# Editing a helical minibinder against a phage head-tail connector

The target is a phage gp6-like head-tail connector protein from Sporomusaceae, or possibly one domain of it. Proteins of this family help join a phage's capsid to its tail.

Target sequence: MAILTDQEAADLLNYESAEEMPGKVTSIFLPAVNEYLKSATGKDWGTTTETYTAIDPVAKMAAGILLARWFEGTEEVGKATGLGITGLIAQLGAKYQQELQA

The binding site spans several helices and loops. It includes a stretch from D11 to E16, a largely nonpolar surface formed by P57, V58, M61, G64 and I65, an acidic region around E72, and a flank running from T81 to K95. The binder is a 76-residue miniprotein that lays two helices across this site.

Starting design: SPPLSPEDEARIARLEEQIAGLRQRTREVVAELRDQYANASDDDKEQIEEIIEDGKRFFRRKVRLREERIERIRNQ

Predicted structure:
Amino acid sequence: MAILTDQEAADLLNYESAEEMPGKVTSIFLPAVNEYLKSATGKDWGTTTETYTAIDPVAKMAAGILLARWFEGTEEVGKATGLGITGLIAQLGAKYQQELQA
Amino acid sequence: SPPLSPEDEARIARLEEQIAGLRQRTREVVAELRDQYANASDDDKEQIEEIIEDGKRFFRRKVRLREERIERIRNQ
């Protein structure tokens, strides 16, 4: 259902465990990240299938960058990555279009 | 330095597990992007290389935060 597990989100934010994260990370920000990536690419990256039995690790990275940007503020991510998130989302979209044609 | 408390030892163990997980996720992301690179157009290849480097930098920053916490615990 979600692209990131609670522990994965804690790892990508500045928390030592999922229990330390504010509940709004799991209740608001993680769903918002999923919906943003779905809207931007056309695919629900939080769902597995018989063919794709694990969540795509590139989608997990995109979700982590968005989560950090939205929850912790954009300054660290924006200054560090430049084109990273826009190009990353475009790459995920292209991958999904290839999957639809396979 | 004085011996670490059991609580500090457990905290370091959790931080080390987080570091290992972050490094493993870095390897998985790089492997997936390298697979995509092999079949990509020249323009997409350049973009994928930038994504790899940005991703490595993103994960490395999260690893460094944990390494610094471990160092502070060990040096108290």

All structures and binding effects here are computed, and however plausible they look, none has been measured. Each mutant carries one replacement and is compared with the running best, initially the starting design.

## 1. What does valine do in place of L33?

L33V ranks far lower than the starting design. The leucine, on the binder's first helix, rests against target V58. With valine, the complex has no reliable predicted arrangement, so there are no new contacts to inspect. Valine is also hydrophobic, but it is shorter and less suited to a helix, and it may simply fail to reach.

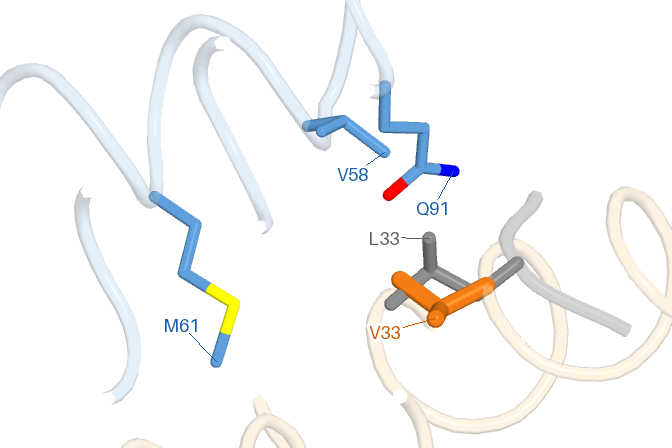
L33V beside target V58, M61 and Q91, with the old side chain in gray, the new one in orange and target residues in blue. Throughout, dashed lines are the polar contacts of just the one model drawn; the description keeps to bonds found in a majority of the models.

## 2. Can glutamine stand in for K62?

K62Q brings a large predicted loss. On the binder's second helix, K62 lies against target L12, hydrogen bonds to its backbone and forms a salt bridge with target E72. The mutant cannot be placed on the target with confidence. Glutamine can donate hydrogen bonds but has no charge to offer E72, a likely reason for the drop.

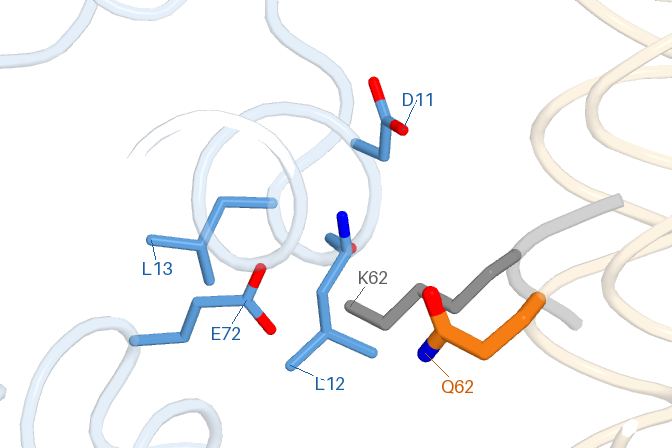
K62Q with target D11, L12, L13 and E72.

## 3. How does glycine fare at position 36?

With Q36G, predicted affinity falls steeply. The binder's Q36, on the first helix, only grazes target Q91 and K95, yet the mutant's binding mode becomes uncertain. Such light contacts hardly explain the result. Glycine's flexibility may destabilize the helix itself.

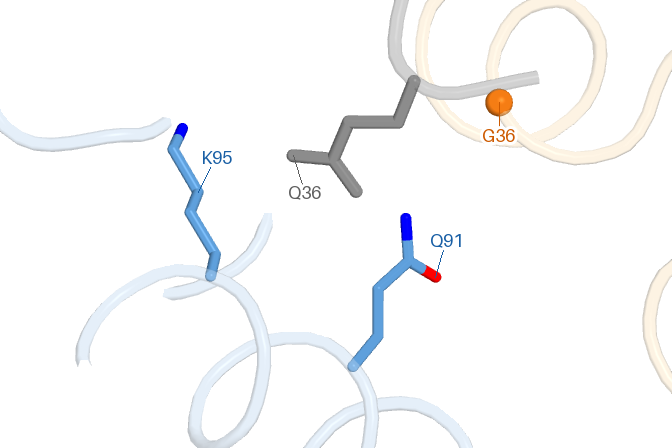
Q36G near target Q91 and K95.

## 4. What happens when F58 becomes methionine?

F58M is computed to be strongly unfavorable. The ring, on the binder's second helix, sits against target L12, G64 and I65, whereas methionine merely brushes L12, M61 and I65. Target G64 has no side chain, so it plausibly leaves room that a broad ring fills better than a thin chain.

The effects spread. Binder Q18, R25 and I48 pick up packing against target D11, E8 and Q91, respectively, but binder F59 loses target M61 and binder K62 loses its salt bridge to E72.

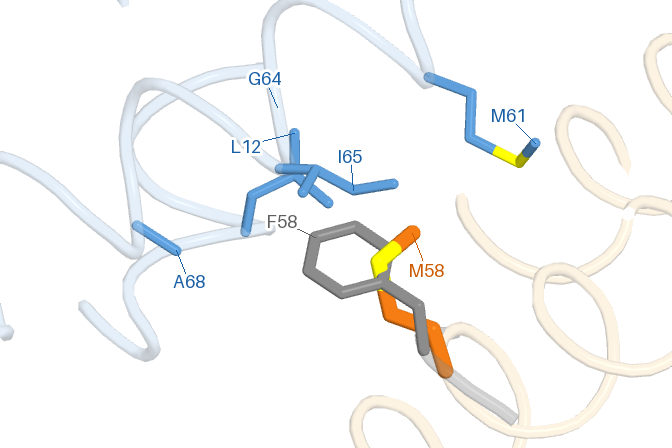
F58M among target L12, M61, G64, I65 and A68.

## 5. Does the length of the amide at position 18 matter?

Q18N ranks much worse. From the binder's first helix, Q18 hydrogen bonds to target D11 and to the backbone of Y15 and E16, while also leaning on E16. Asparagine yields no trustworthy model of the complex. It has the same amide on a stalk one carbon shorter, which suggests that this network depends on exact reach.

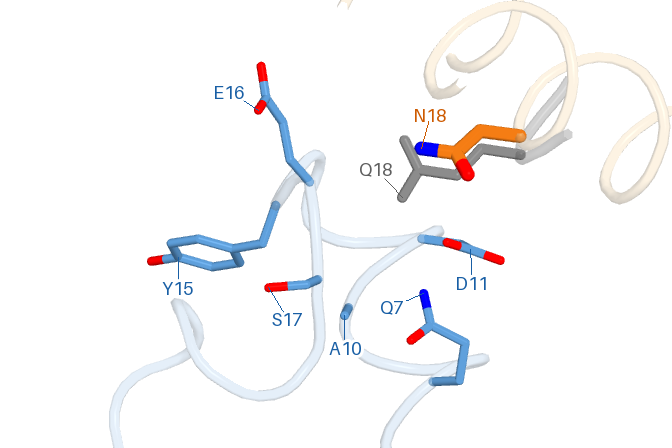
Q18N with target Q7, A10, D11, Y15, E16 and S17.

## 6. How does valine compare with K62?

For K62V, the predicted loss is large, and the binder's placement is again unresolved. Valine can supply neither lysine's hydrogen bond to the target L12 backbone nor its salt bridge to E72. Since polar glutamine and nonpolar valine both do poorly, the position appears to need a long, positively charged side chain.

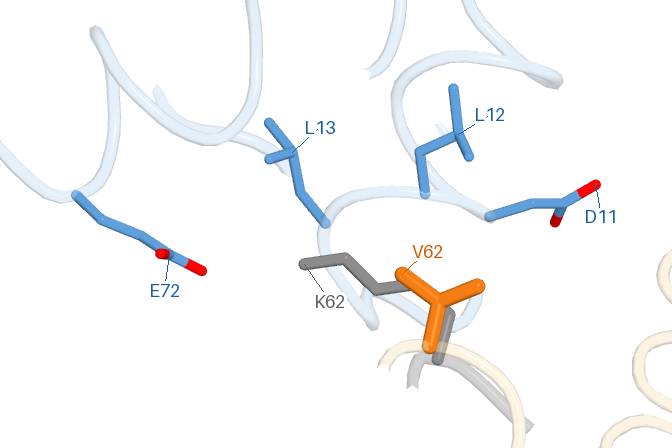
K62V with target D11, L12, L13 and E72.

## 7. What does methionine bring to position 28?

E28M ranks far below the running best. The binder's E28, on the first helix, touches target P57, and methionine does the same, so the contacts do not explain the drop. Putting a greasy side chain next to a nonpolar target residue is no guarantee of a predicted gain.

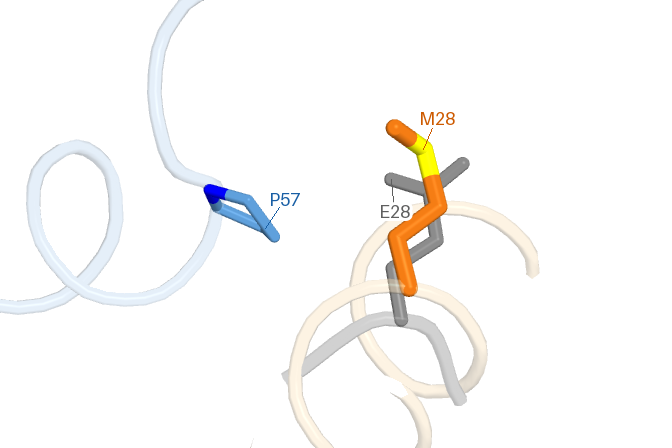
E28M beside target P57.

## 8. Is lysine interchangeable with R11?

Predicted affinity falls sharply with R11K. The arginine, early in the binder's first helix, forms a salt bridge with target E16. Lysine keeps the charge, but the prediction settles on no dependable complex. Arginine's longer reach and broad guanidinium group may be needed to meet E16 from here.

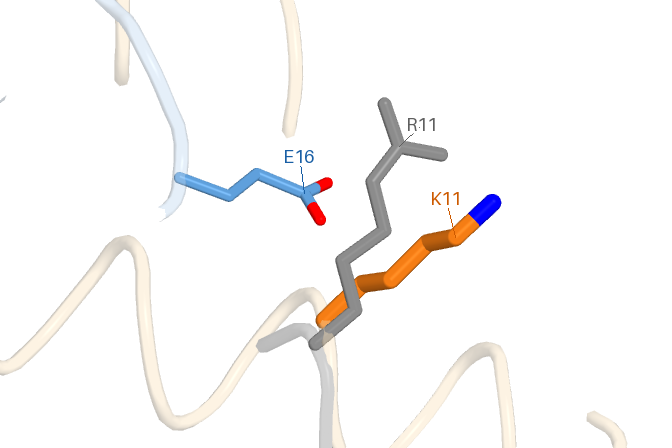
R11K facing target E16.

## 9. And what about lysine for R69?

R69K ranks higher and becomes the running best. On the binder's second helix, R69 hydrogen bonds to target N14 and forms a salt bridge with E16. Lysine keeps the salt bridge and nestles against E16, though the bond to N14 is absent in this model. The slimmer side chain may fit more comfortably here. The same swap, facing the same target glutamate, thus has opposite predicted effects at binder positions 11 and 69.

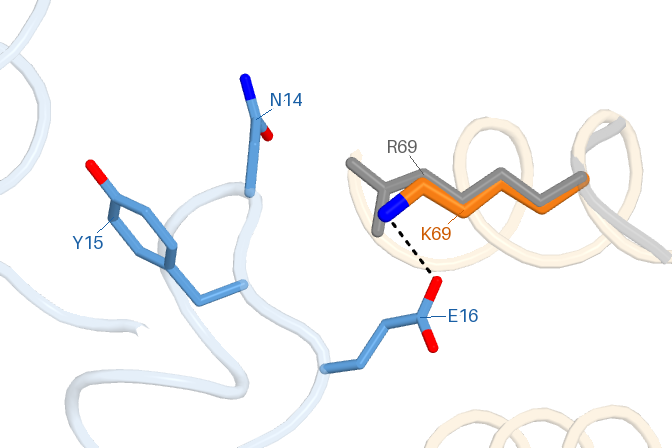
R69K with target N14, Y15 and E16.

## 10. How does threonine fare in place of L22?

L22T, made on the R69K design, is computed to be highly unfavorable. In the running best, this first-helix leucine lies against target D11. With threonine, it is unclear how the binder sits. A short, polar side chain that branches near the backbone probably cannot fill leucine's space.

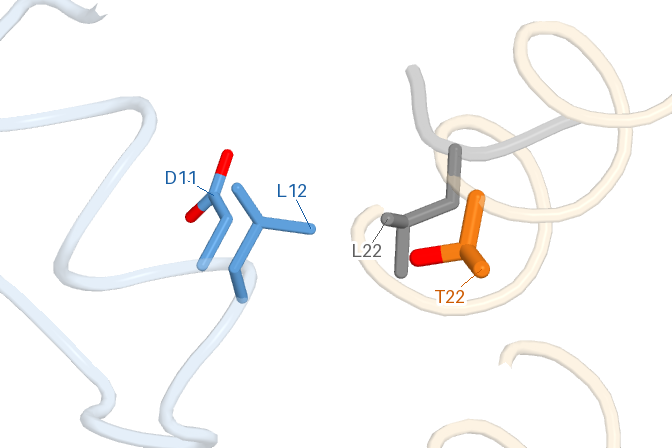
L22T near target D11 and L12.

## 11. What does histidine do at position 58?

F58H produces a steep predicted loss and no credible bound structure. Histidine keeps an aromatic ring, but a smaller and more polar one than the phenylalanine that covers target L12, G64 and I65. Taken with methionine, this suggests that the patch wants size, flatness and hydrophobicity together.

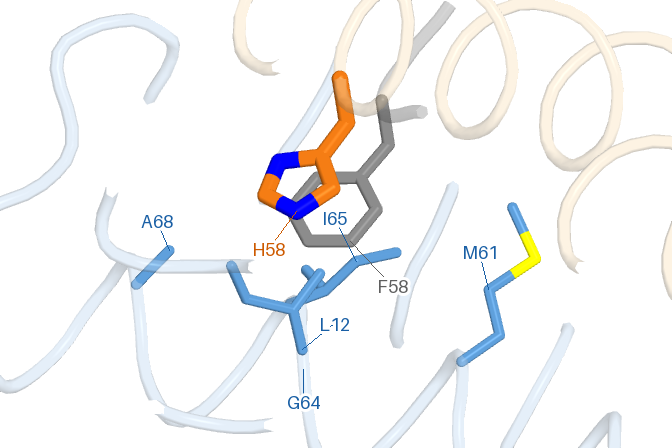
F58H among target L12, M61, G64, I65 and A68.

## 12. What changes with alanine at position 22?

L22A ranks far worse. Leucine's packing against target D11 disappears, and alanine makes no lasting contact with the target. Nearby, binder R14 gains a salt bridge to target E16, and binder R66 engages N14 while releasing the A10 backbone. Binder F59 loses target L12, and binder K62 loses E72.

Alanine is an excellent helix former, so missing bulk is the likelier explanation, and it fits the threonine result too.

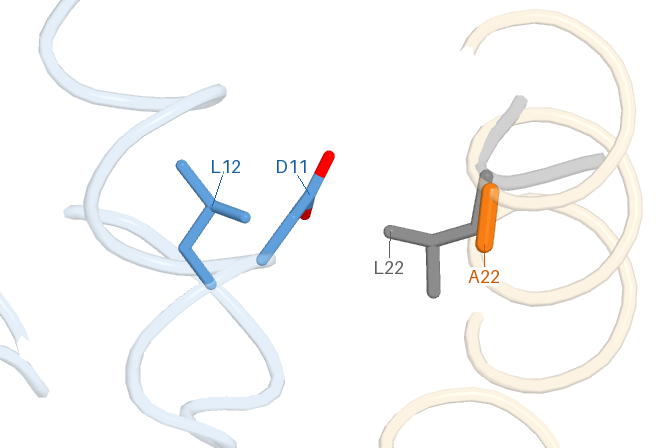
L22A near target D11 and L12.

## 13. How does arginine compare with K62?

With K62R, predicted affinity rises, and the replacement joins R69K in the running best. Arginine preserves lysine's packing and backbone hydrogen bond at target L12, along with the salt bridge to E72. It also reaches target E75 in this model, and binder K69 gains a hydrogen bond to N14. Unlike glutamine and valine, arginine keeps both length and charge, and its wider tip seems well suited to this acidic region.

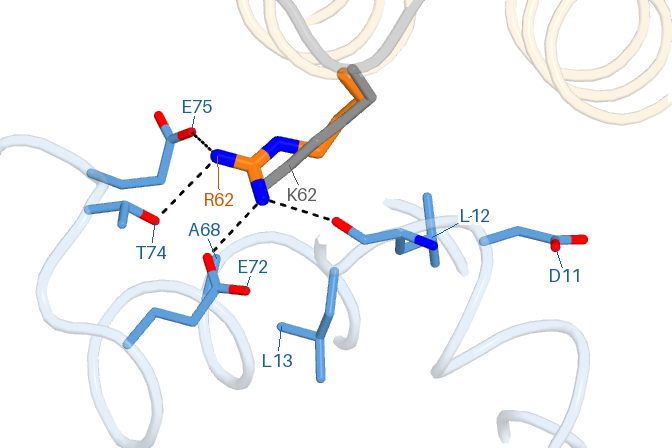
K62R with target D11, L12, L13, A68, E72, T74 and E75.

## 14. What does arginine do in place of Q47?

Q47R gives a predicted gain and is carried forward with K62R and R69K. The glutamine, on the binder's second helix, contacts only target G87. Arginine stretches across L83, G87 and A90 and hydrogen bonds to Q91. No salt bridge appears, so the benefit probably comes from a long stem covering nonpolar surface and a tip that donates a hydrogen bond.

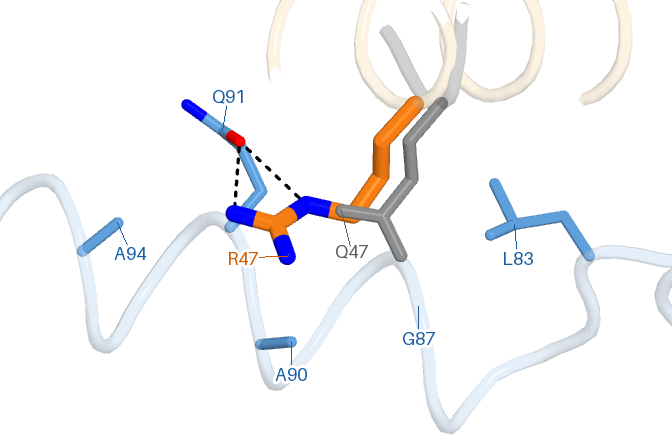
Q47R with target L83, G87, A90, Q91 and A94.

## 15. Can serine take over from I51?

I51S ranks lower than the running best. The isoleucine, on the binder's second helix, fits against target L88 and Q91. Serine trades that packing for a hydrogen bond to Q91. Meanwhile binder Q36 loses its own hydrogen bond to Q91, and binder R47 loses contact with A90. The new polar bond apparently cannot make up for the lost hydrophobic cover.

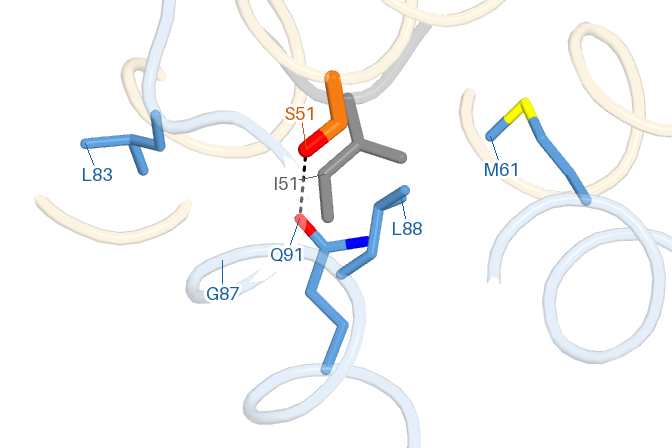
I51S among target M61, L83, G87, L88 and Q91.

## 16. What does a negative charge do at position 36?

Q36E ranks about level with the running best and is not kept. By this stage, binder Q36 hydrogen bonds to target Q91 and rests on K95. Glutamate retains those contacts and adds a salt bridge to K95, but it also sits near the negatively charged target D56. Attraction and repulsion may roughly cancel. Unlike glycine, glutamate preserves both the side chain's size and its compatibility with a helix.

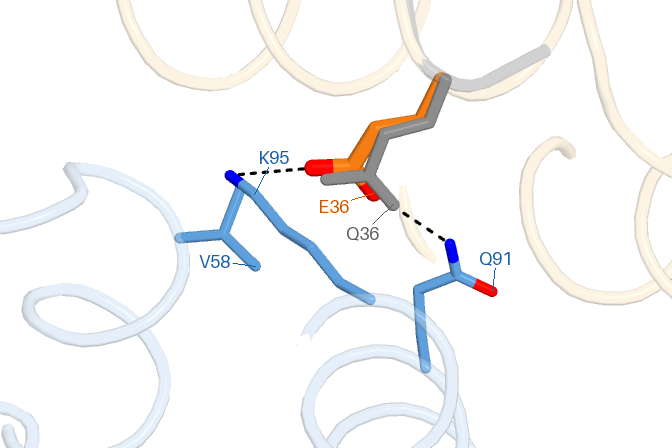
Q36E with target V58, Q91 and K95.

## 17. How does tyrosine compare with F59?

F59Y leaves predicted affinity essentially unchanged, so phenylalanine stays. On the binder's second helix, either ring lies against target L12 and M61, and the added hydroxyl finds no partner on the target. Binder R61 switches its salt bridge from target E75 to E76. The ring seems to be what counts here.

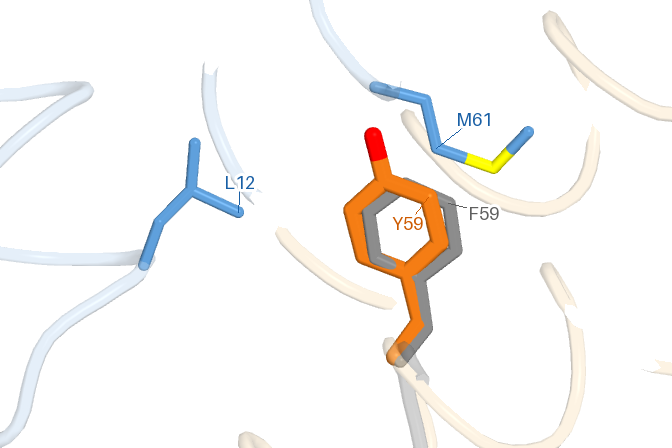
F59Y beside target L12 and M61.

## What does this target want from a binder?

The best design overall is Q47R/K62R/R69K. It ranks far higher than the starting design, and its interface is predicted with confidence.

Final design: SPPLSPEDEARIARLEEQIAGLRQRTREVVAELRDQYANASDDDKERIEEIIEDGKRFFRRRVRLREEKIERIRNQ

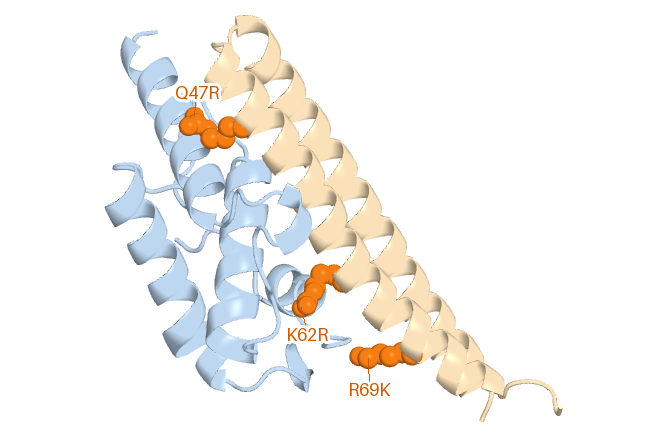
The whole final complex, with the target in pale blue, the binder in pale orange and the side chains that differ from the start as orange spheres.

The predictions favor a well-filled hydrophobic center. Binder F58 covers target L12, G64 and I65, and either phenylalanine or tyrosine at binder position 59 covers L12 and M61. Binder L33 meets target V58, and binder I51 meets L88. Leucine is also preferred at binder position 22, although it has no clear target contact in the final model.

Around that center, they favor polar side chains of the right length. Target E16 is best served by arginine at binder position 11 and lysine at 69, while binder Q18 bonds to D11 and the adjoining loop backbone. Binder position 62 prefers arginine, which links the target L12 backbone to E72. In the final model, target E75 pairs with binder R61 instead of R62. Binder R66 also holds the target backbone between A10 and Y15, though it is never varied. On the far flank, arginine at binder position 47 spans target L83 to Q91, and position 36 accepts glutamine or glutamate.

The models argue against shrinking the hydrophobic residues, replacing the F58 ring with methionine or histidine, shortening Q18 or R11, removing the charge at 62, or introducing glycine at 36 or methionine at 28. An added hydrogen bond or salt bridge need not improve predicted binding if it costs packing or brings like charges together.